# Fitting a nanobody around a glutamate on a Fur family regulator

A glutamate sits in a loop between an isoleucine and a proline, an acidic side chain with two nonpolar neighbours. It belongs to the target of this design series, an archaeal Fur family transcriptional regulator of the peroxide stress response. Nothing was tested at the bench: all structures and effects on binding are a model's predictions.

Target sequence: MISSENLESSIINTFRNSGYRATPQRIAISKYVLSSRQHPTAQRAYLEVKKEHPTVSLATIYTTIKILKDSGLILELNMPRGQTRFDPNIEPHAHLLCLKCGSIRDWMDPIMPELIARVSDEANFTVIGSSLDLKGICERCEKRGESPAKGQSQASRAEASQ

Starting nanobody: EVQLVESGGGVVQPGRSLRLSCAASGFTIKYFGMHWVRQAPGKGLEWIGNIFANGVTFYNPSLKSLVTISRDDSTNTLYLQMNSLRAEDTAIYYCARGYRLPATGRPYFDYWGKGTLVTVSS

Structure prediction before any mutation:
Amino acid sequence: MISSENLESSIINTFRNSGYRATPQRIAISKYVLSSRQHPTAQRAYLEVKKEHPTVSLATIYTTIKILKDSGLILELNMPRGQTRFDPNIEPHAHLLCLKCGSIRDWMDPIMPELIARVSDEANFTVIGSSLDLKGICERCEKRGESPAKGQSQASRAEASQ
Amino acid sequence: EVQLVESGGGVVQPGRSLRLSCAASGFTIKYFGMHWVRQAPGKGLEWIGNIFANGVTFYNPSLKSLVTISRDDSTNTLYLQMNSLRAEDTAIYYCARGYRLPATGRPYFDYWGKGTLVTVSS
Repeated sequence: MISSENLESSIINTFRNSGYRATPQRIAISKYVLSSRQHPTAQRAYLEVKKEHPTVSLATIYTTIKILKDSGLILELNMPRGQTRFDPNIEPHAHLLCLKCGSIRDWMDPIMPELIARVSDEANFTVIGSSLDLKGICERCEKRGESPAKGQSQASRAEASQ
Repeated sequence: EVQLVESGGGVVQPGRSLRLSCAASGFTIKYFGMHWVRQAPGKGLEWIGNIFANGVTFYNPSLKSLVTISRDDSTNTLYLQMNSLRAEDTAIYYCARGYRLPATGRPYFDYWGKGTLVTVSS
């Protein structure tokens, strides 16, 4: 079981193995990023960490995130708009991106690594990385977008009068 | 069919080292998170550590300096190296296939081996 205690130990070892000191600020940044479900930006991490570490700089956020990324502990998500987001989920998975609200949700299933293995074998190709982004509309946005009073009034009347 | 078969257990003297193996079939080990877990007599499951698909390893901090997890992708085999064994390391050792949940970091296991018994006897 990977607990908060186990996570901190792994963070400290990562910094030491990379030749860096595991300062309290670096540990706090790493705990936030590695435990987040929200695919945070560096700015989001800065705002959250600053609540308990008021002297933290945005530069320390970025350098810490770079250490985590170079150590293989997080992935970088390149978004079509907005700031780069970071993903502590380093196992093969899919992202469900809502085009209306911008939410990102992980979709976890063994079929993802199984697909990679099948492709690698059939194509005789060594896969060292993967990403799958599924763009759509989340359930919350689907319910808002299906309001009959707003979504259909003009289109339905125009079709009926013709 | 996914199968995980542990081996290398047995009776060892305290202070000795032991390497356990977990032969995987039915899937390609290097694309999955793989874990070692143990259960001492009369106790609950204790997580030892994992290796992620990208090769990064995490360990239970109480065991950190005593264990090393590795894998051989060419033989589809996971390993657990244990050093300086103590009587309290007597347990059934399991390998498991799983995922790390992003929000909690908790392992999520879908397949387990049958386990291999390690007895550390003075």

Residues are numbered sequentially along each chain, without an antibody numbering scheme. Each round altered the current lead, initially the starting nanobody, and was judged against it.

## Round 1: F52L and Y99S

With F52L and Y99S, the nanobody was far less likely to bind, by the model. Its Phe52, in CDR2, had rested against the target's Ile90 and Glu91, while Tyr99, in CDR3, covered target residues Met108, Asp109 and Pro110. The variant could not be placed reliably. Losing two rings probably removed useful packing, though their effects were not separated here.

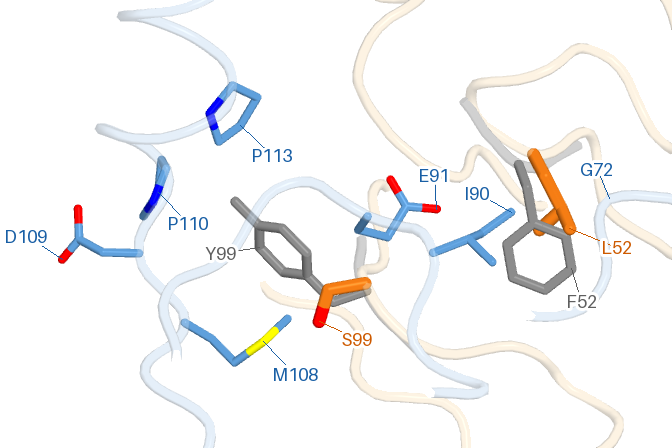
F52L and Y99S near the target's Ile90, Glu91 and Met108 to Pro110, with old side chains gray, new ones orange and target residues blue. In every panel, a dashed line is a polar contact in that particular model; the description keeps to bonds found in a majority of the models.

## Round 2: N54Q and P102L

Pairing N54Q with P102L gave a design that badly underperformed in silico. The binder's Asn54, in CDR2, had hydrogen-bonded to the backbone of target Gly72, while Pro102 in CDR3 only grazed the surface. A longer glutamine may misplace that bond, but without a dependable pose neither change could be blamed.

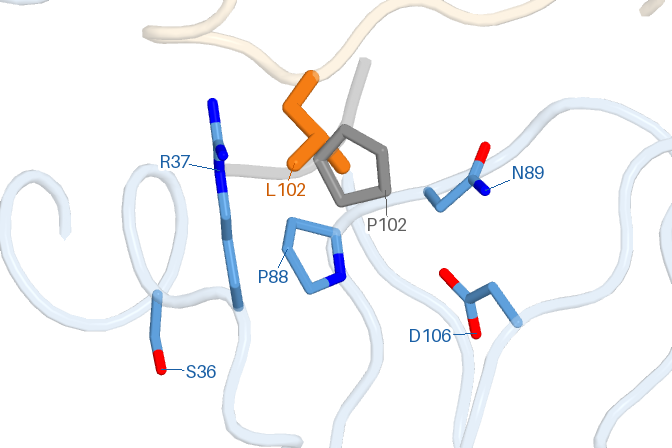
P102L beside the target's Ser36, Arg37, Pro88 and Asn89.

## Round 3: F52H and V56H

F52H and V56H together made binding less likely, by the model. These CDR2 positions had packed against the target, Phe52 on Ile90 and Glu91, and Val56 on Gly72. Histidine may be too polar for one or both spots, although the new contacts were uncertain.

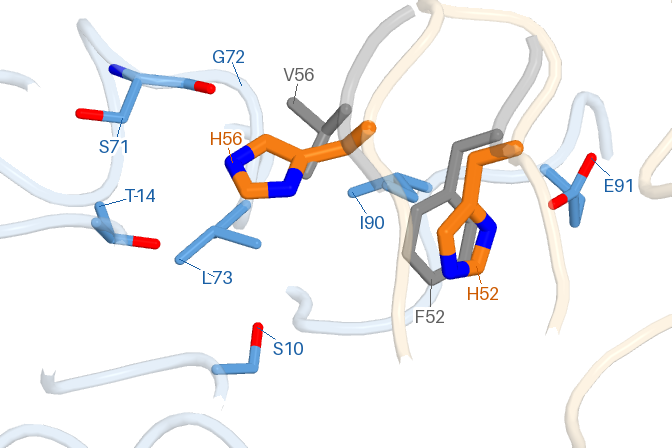
F52H and V56H with the target's Gly72, Leu73, Ile90 and Glu91.

## Round 4: G33Y and Y59L

The G33Y and Y59L variant underperformed by a wide margin in silico. The backbone of Gly33, in CDR1, had hydrogen-bonded to target Glu91, whereas Tyr59 in CDR2 merely brushed target Asn6 and Ser10. No clear pose emerged, possibly because a tyrosine ring could not fit where glycine had been.

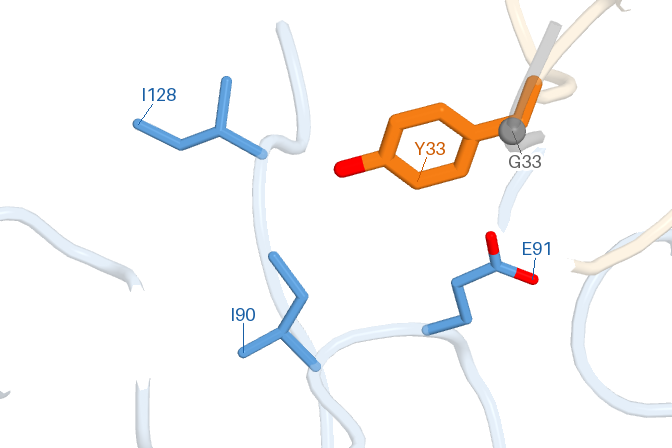
G33Y next to the target's Ile90 and Glu91.

## Round 5: Y31D and R100G

The model rated Y31D plus R100G much less likely to bind. Tyr31, in CDR1, had lain along a target helix at Pro113, Ile116 and Ala117, hydrogen-bonding to Ser120. Arg100, in CDR3, had leaned on target Ile2. Both replacements offered less surface for packing, which may explain why the variant found no convincing position.

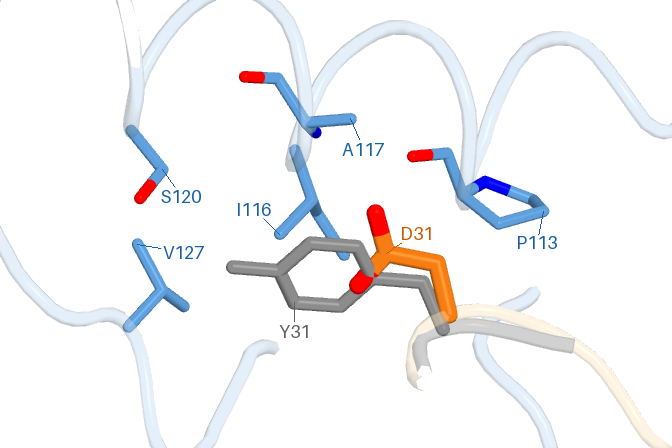
Y31D laid onto the earlier design's pose, near the target's Pro113, Ile116, Ala117 and Ser120.

## Round 6: F32L

On its own, F32L underperformed in silico. The ring of Phe32, in CDR1, had met the target's Pro110, Pro113 and Glu114, and leucine's placement was unclear. Aromatic rings stack well on prolines, so being hydrophobic was probably not enough here.

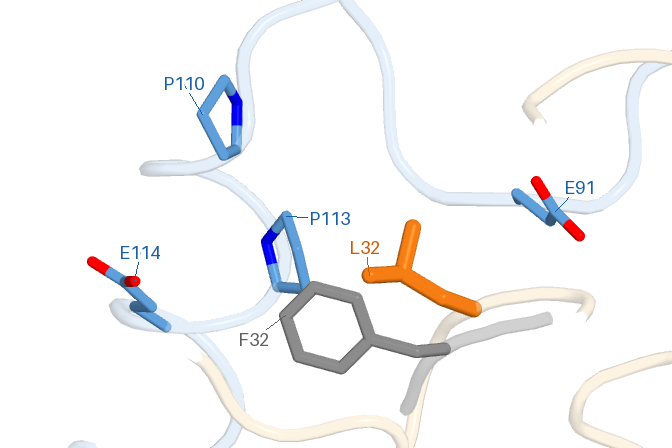
F32L among the target's Pro110, Pro113 and Glu114.

## Round 7: F58H

Binding became far less likely with F58H, by the model. Phe58, in CDR2, had packed against the target's Ile2, Ser10 and Leu73. A smaller, more polar ring presumably suited this largely greasy patch poorly, though the model gave no trustworthy pose.

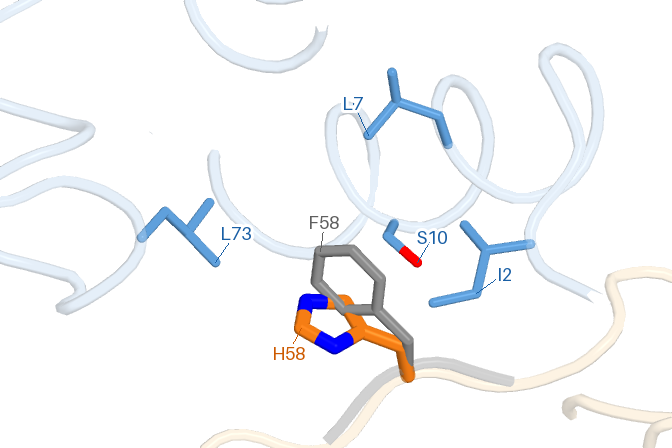
F58H laid onto the earlier design's pose, beside the target's Ile2, Leu7, Ser10 and Leu73.

## Round 8: A53D

A53D underperformed heavily in silico. Ala53, in CDR2, had made a backbone hydrogen bond to target Glu91. The variant's contacts were unresolved, but an aspartate here would bring a second negative charge close to that glutamate, making repulsion a plausible cause.

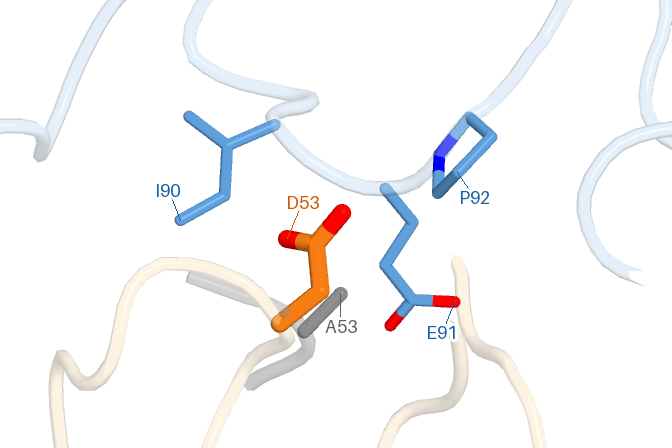
A53D beside the target's Ile90, Glu91 and Pro92.

## Round 9: F32Y and F52Y

Combining F32Y and F52Y left the design far less likely to bind, by the model. Each added just a hydroxyl to a binder ring, one facing target Pro110, Pro113 and Glu114, the other Ile90 and Glu91. The pose became doubtful, perhaps because one or both hydroxyls lacked room or a partner. The starting nanobody remained the current lead.

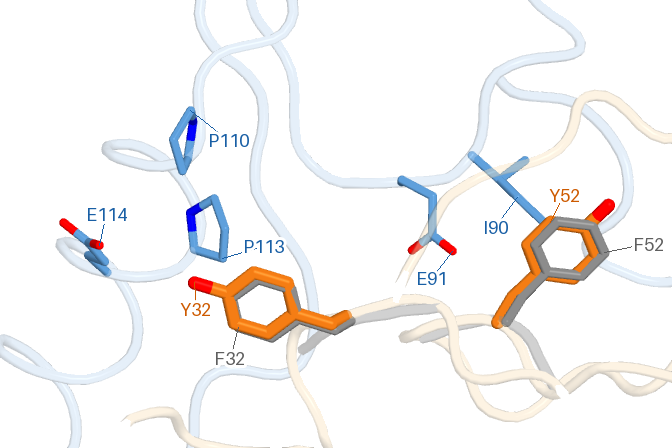
F32Y and F52Y with the target's Ile90, Glu91, Pro110, Pro113 and Glu114.

## Round 10: R100Y

R100Y outperformed the current lead in silico and was carried forward. At this CDR3 position, tyrosine packed against target Ile2 just as arginine had, so the contacts did not explain the gain. A neutral ring may simply be a better neighbour for isoleucine than a charged side chain.

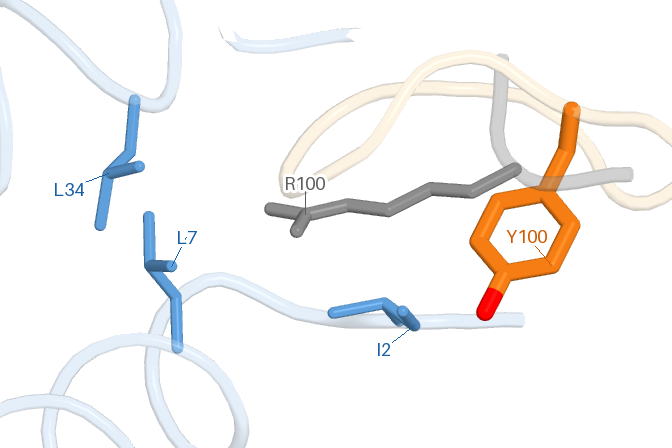
R100Y near the target's Ile2, Leu7 and Leu34.

## Round 11: Y31D

Tried alone, Y31D greatly underperformed in silico and was dropped. The binder's Tyr31 had offered the target helix both a broad ring and a hydrogen bond to Ser120, and a short, charged aspartate could probably replace neither. The pose was again unreliable, suggesting that this change could have sufficed for the loss in round 5.

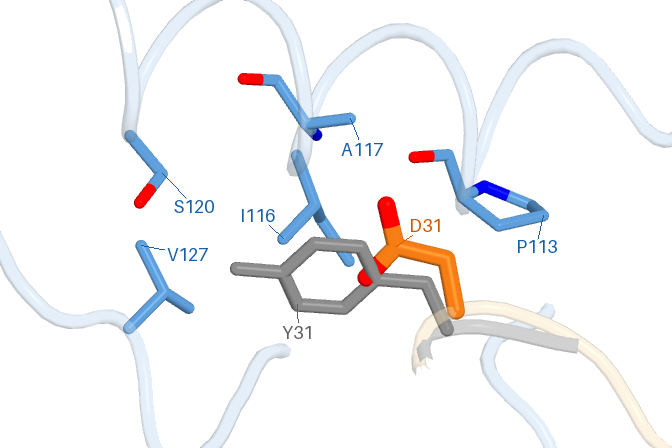
Y31D laid onto the earlier design's pose, with the target's Ile116, Ala117, Ser120 and Val127.

## Round 12: Y59S and P102I

With Y59S and P102I, the design was more likely to bind, by the model, and became the current lead. The binder's Pro102 had only skimmed target Leu34, Pro88 and Asn89, whereas Ile102 packed against Leu34 and Ile90. Binder Ser59, like the tyrosine before it, hardly reached the target.

Elsewhere, the binder's Phe32 gained contact with target Glu114, and its Thr104 with Arg37. A backbone hydrogen bond to target Glu91 passed from binder Ala53 to Tyr100, while the binder's Trp47 and Pro107 lost contact with target Asn6 and Met1, respectively. Isoleucine's hydrophobic packing seemed the likelier source of the gain, but neither change was tested alone.

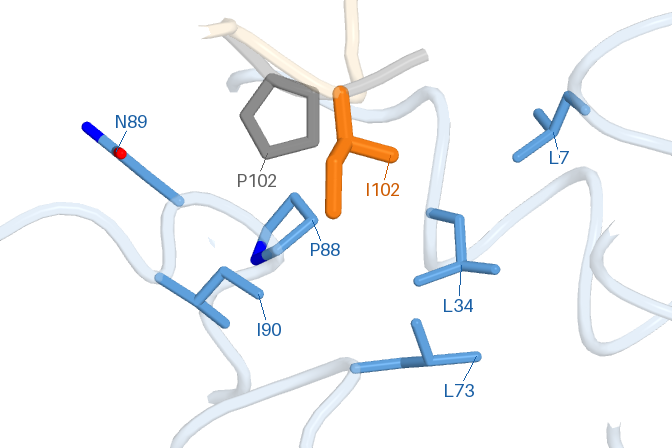
P102I among the target's Leu34, Pro88, Asn89 and Ile90.

## Round 13: F52L

By itself, F52L made binding much less likely, by the model. The binder's Phe52 had covered target Ile90 and Glu91, and with leucine the complex had no well-defined arrangement. Variants carrying histidine or tyrosine here had also lost ground, albeit alongside other changes, consistent with a need for a flat, wholly nonpolar ring.

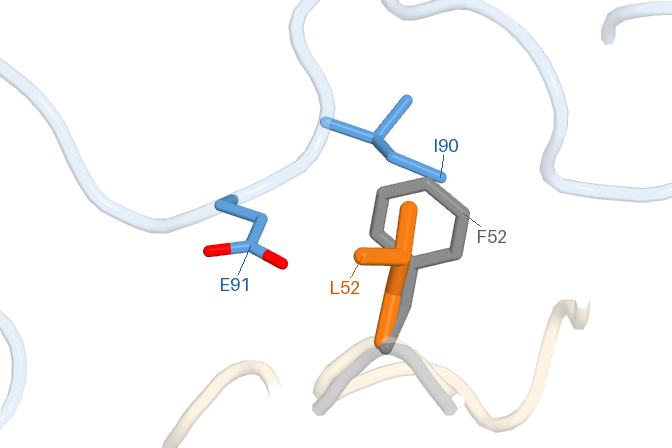
F52L against the target's Ile90 and Glu91.

## Round 14: L101Y

The L101Y variant underperformed in silico and was set aside. Leu101, in CDR3, had rested on target Met108; tyrosine instead met Asn89 and Asp106, hydrogen-bonding to the latter. The backbone bond to target Glu91 returned from binder Tyr100 to Ala53, which also touched target Pro92, and binder Phe32 traded target Glu114 for Pro110. The new contacts apparently did not repay those lost.

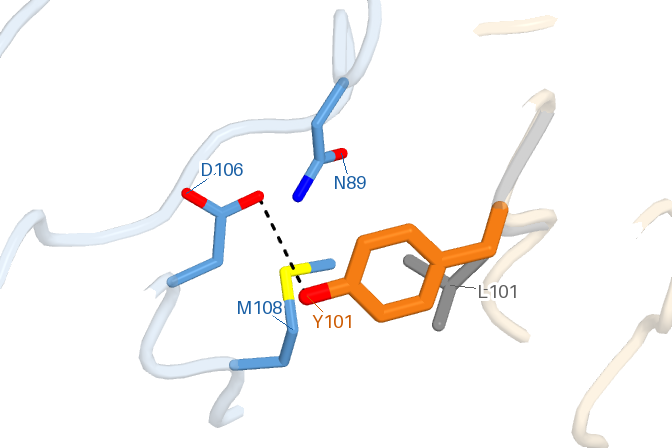
L101Y with the target's Asn89, Asp106 and Met108.

## Round 15: G33D

G33D produced a design far less likely to bind, by the model. In the current lead, Gly33 lay just within reach of target Glu91. Aspartate's position was uncertain, and it may have repelled the glutamate, though crowding would also fit the tyrosine result in round 4.

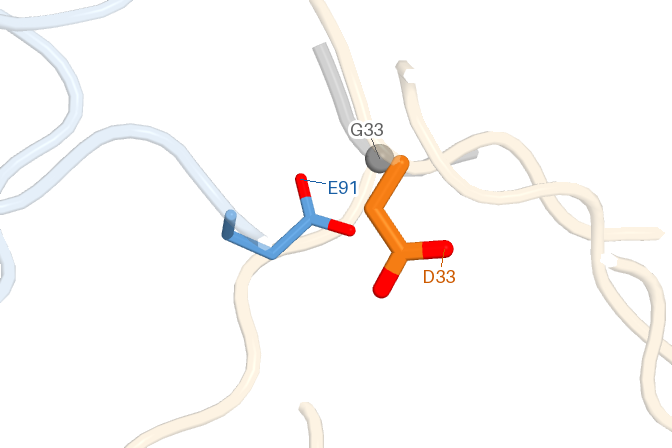
G33D beside the target's Glu91.

## Round 16: Y99F

Y99F outperformed the current lead in silico and was kept. The binder's Tyr99 had packed against target Glu91 and Met108; phenylalanine held both and added Asp109, Pro110 and Pro113. Binder Tyr31 also reached target Val127, and binder Arg97 formed a salt bridge with target Glu114. Shedding the hydroxyl may have let the ring settle closer to the prolines.

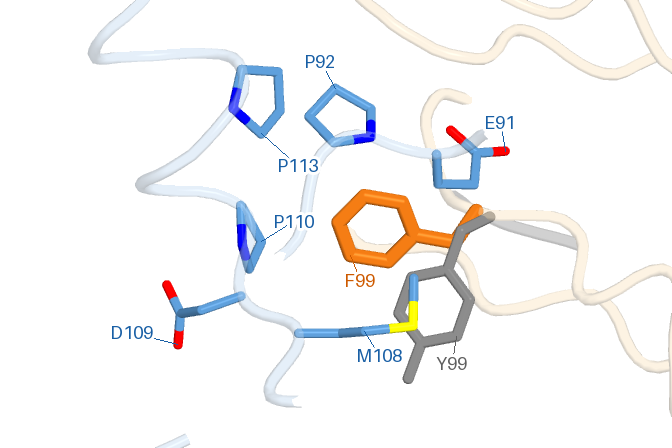
Y99F among the target's Glu91, Met108, Asp109, Pro110 and Pro113.

## The resulting design

The best design carried Y59S, Y99F, R100Y and P102I, and it far outperformed the starting nanobody in silico.

Final sequence: EVQLVESGGGVVQPGRSLRLSCAASGFTIKYFGMHWVRQAPGKGLEWIGNIFANGVTFSNPSLKSLVTISRDDSTNTLYLQMNSLRAEDTAIYYCARGFYLIATGRPYFDYWGKGTLVTVSS

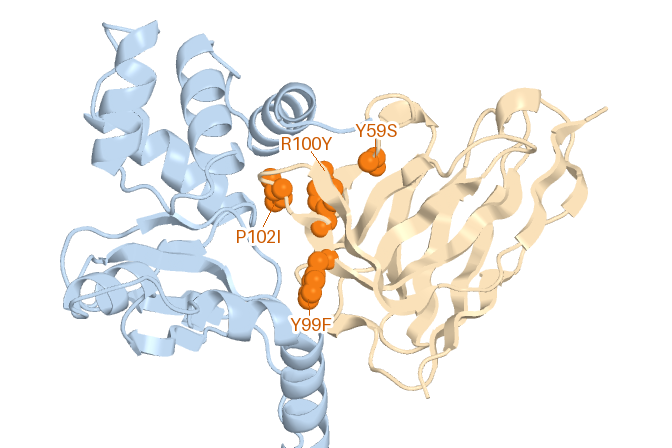
The whole final complex, with the target pale blue, the binder pale orange and side chains that differ from the start as orange spheres.

## What this target wants from a binder

The predictions favor an interface built on aromatic rings. The binder's Tyr31 lies along the target helix and bonds to its Ser120. Phenylalanines at binder positions 32 and 99 cover the target's Met108 to Glu114 stretch, Phe52 covers its Ile90 and Glu91, and Phe58 meets its Ser10 and Leu73.

In CDR3, the predictions favor tyrosine over arginine at 100 and leucine over tyrosine at 101, against target Met108. Isoleucine at binder position 102, facing target Leu34 and Ile90, and asparagine at 54, bonded to target Gly72, also look suitable, though both were judged only in paired changes.

Around the target's Glu91, the model prefers small, uncharged residues at binder positions 33 and 53, with a hydrogen bond supplied by the binder's backbone. The predictions argue against aspartate at 31, 33 or 53, and against exchanging the contacting phenylalanines for leucine or more polar rings.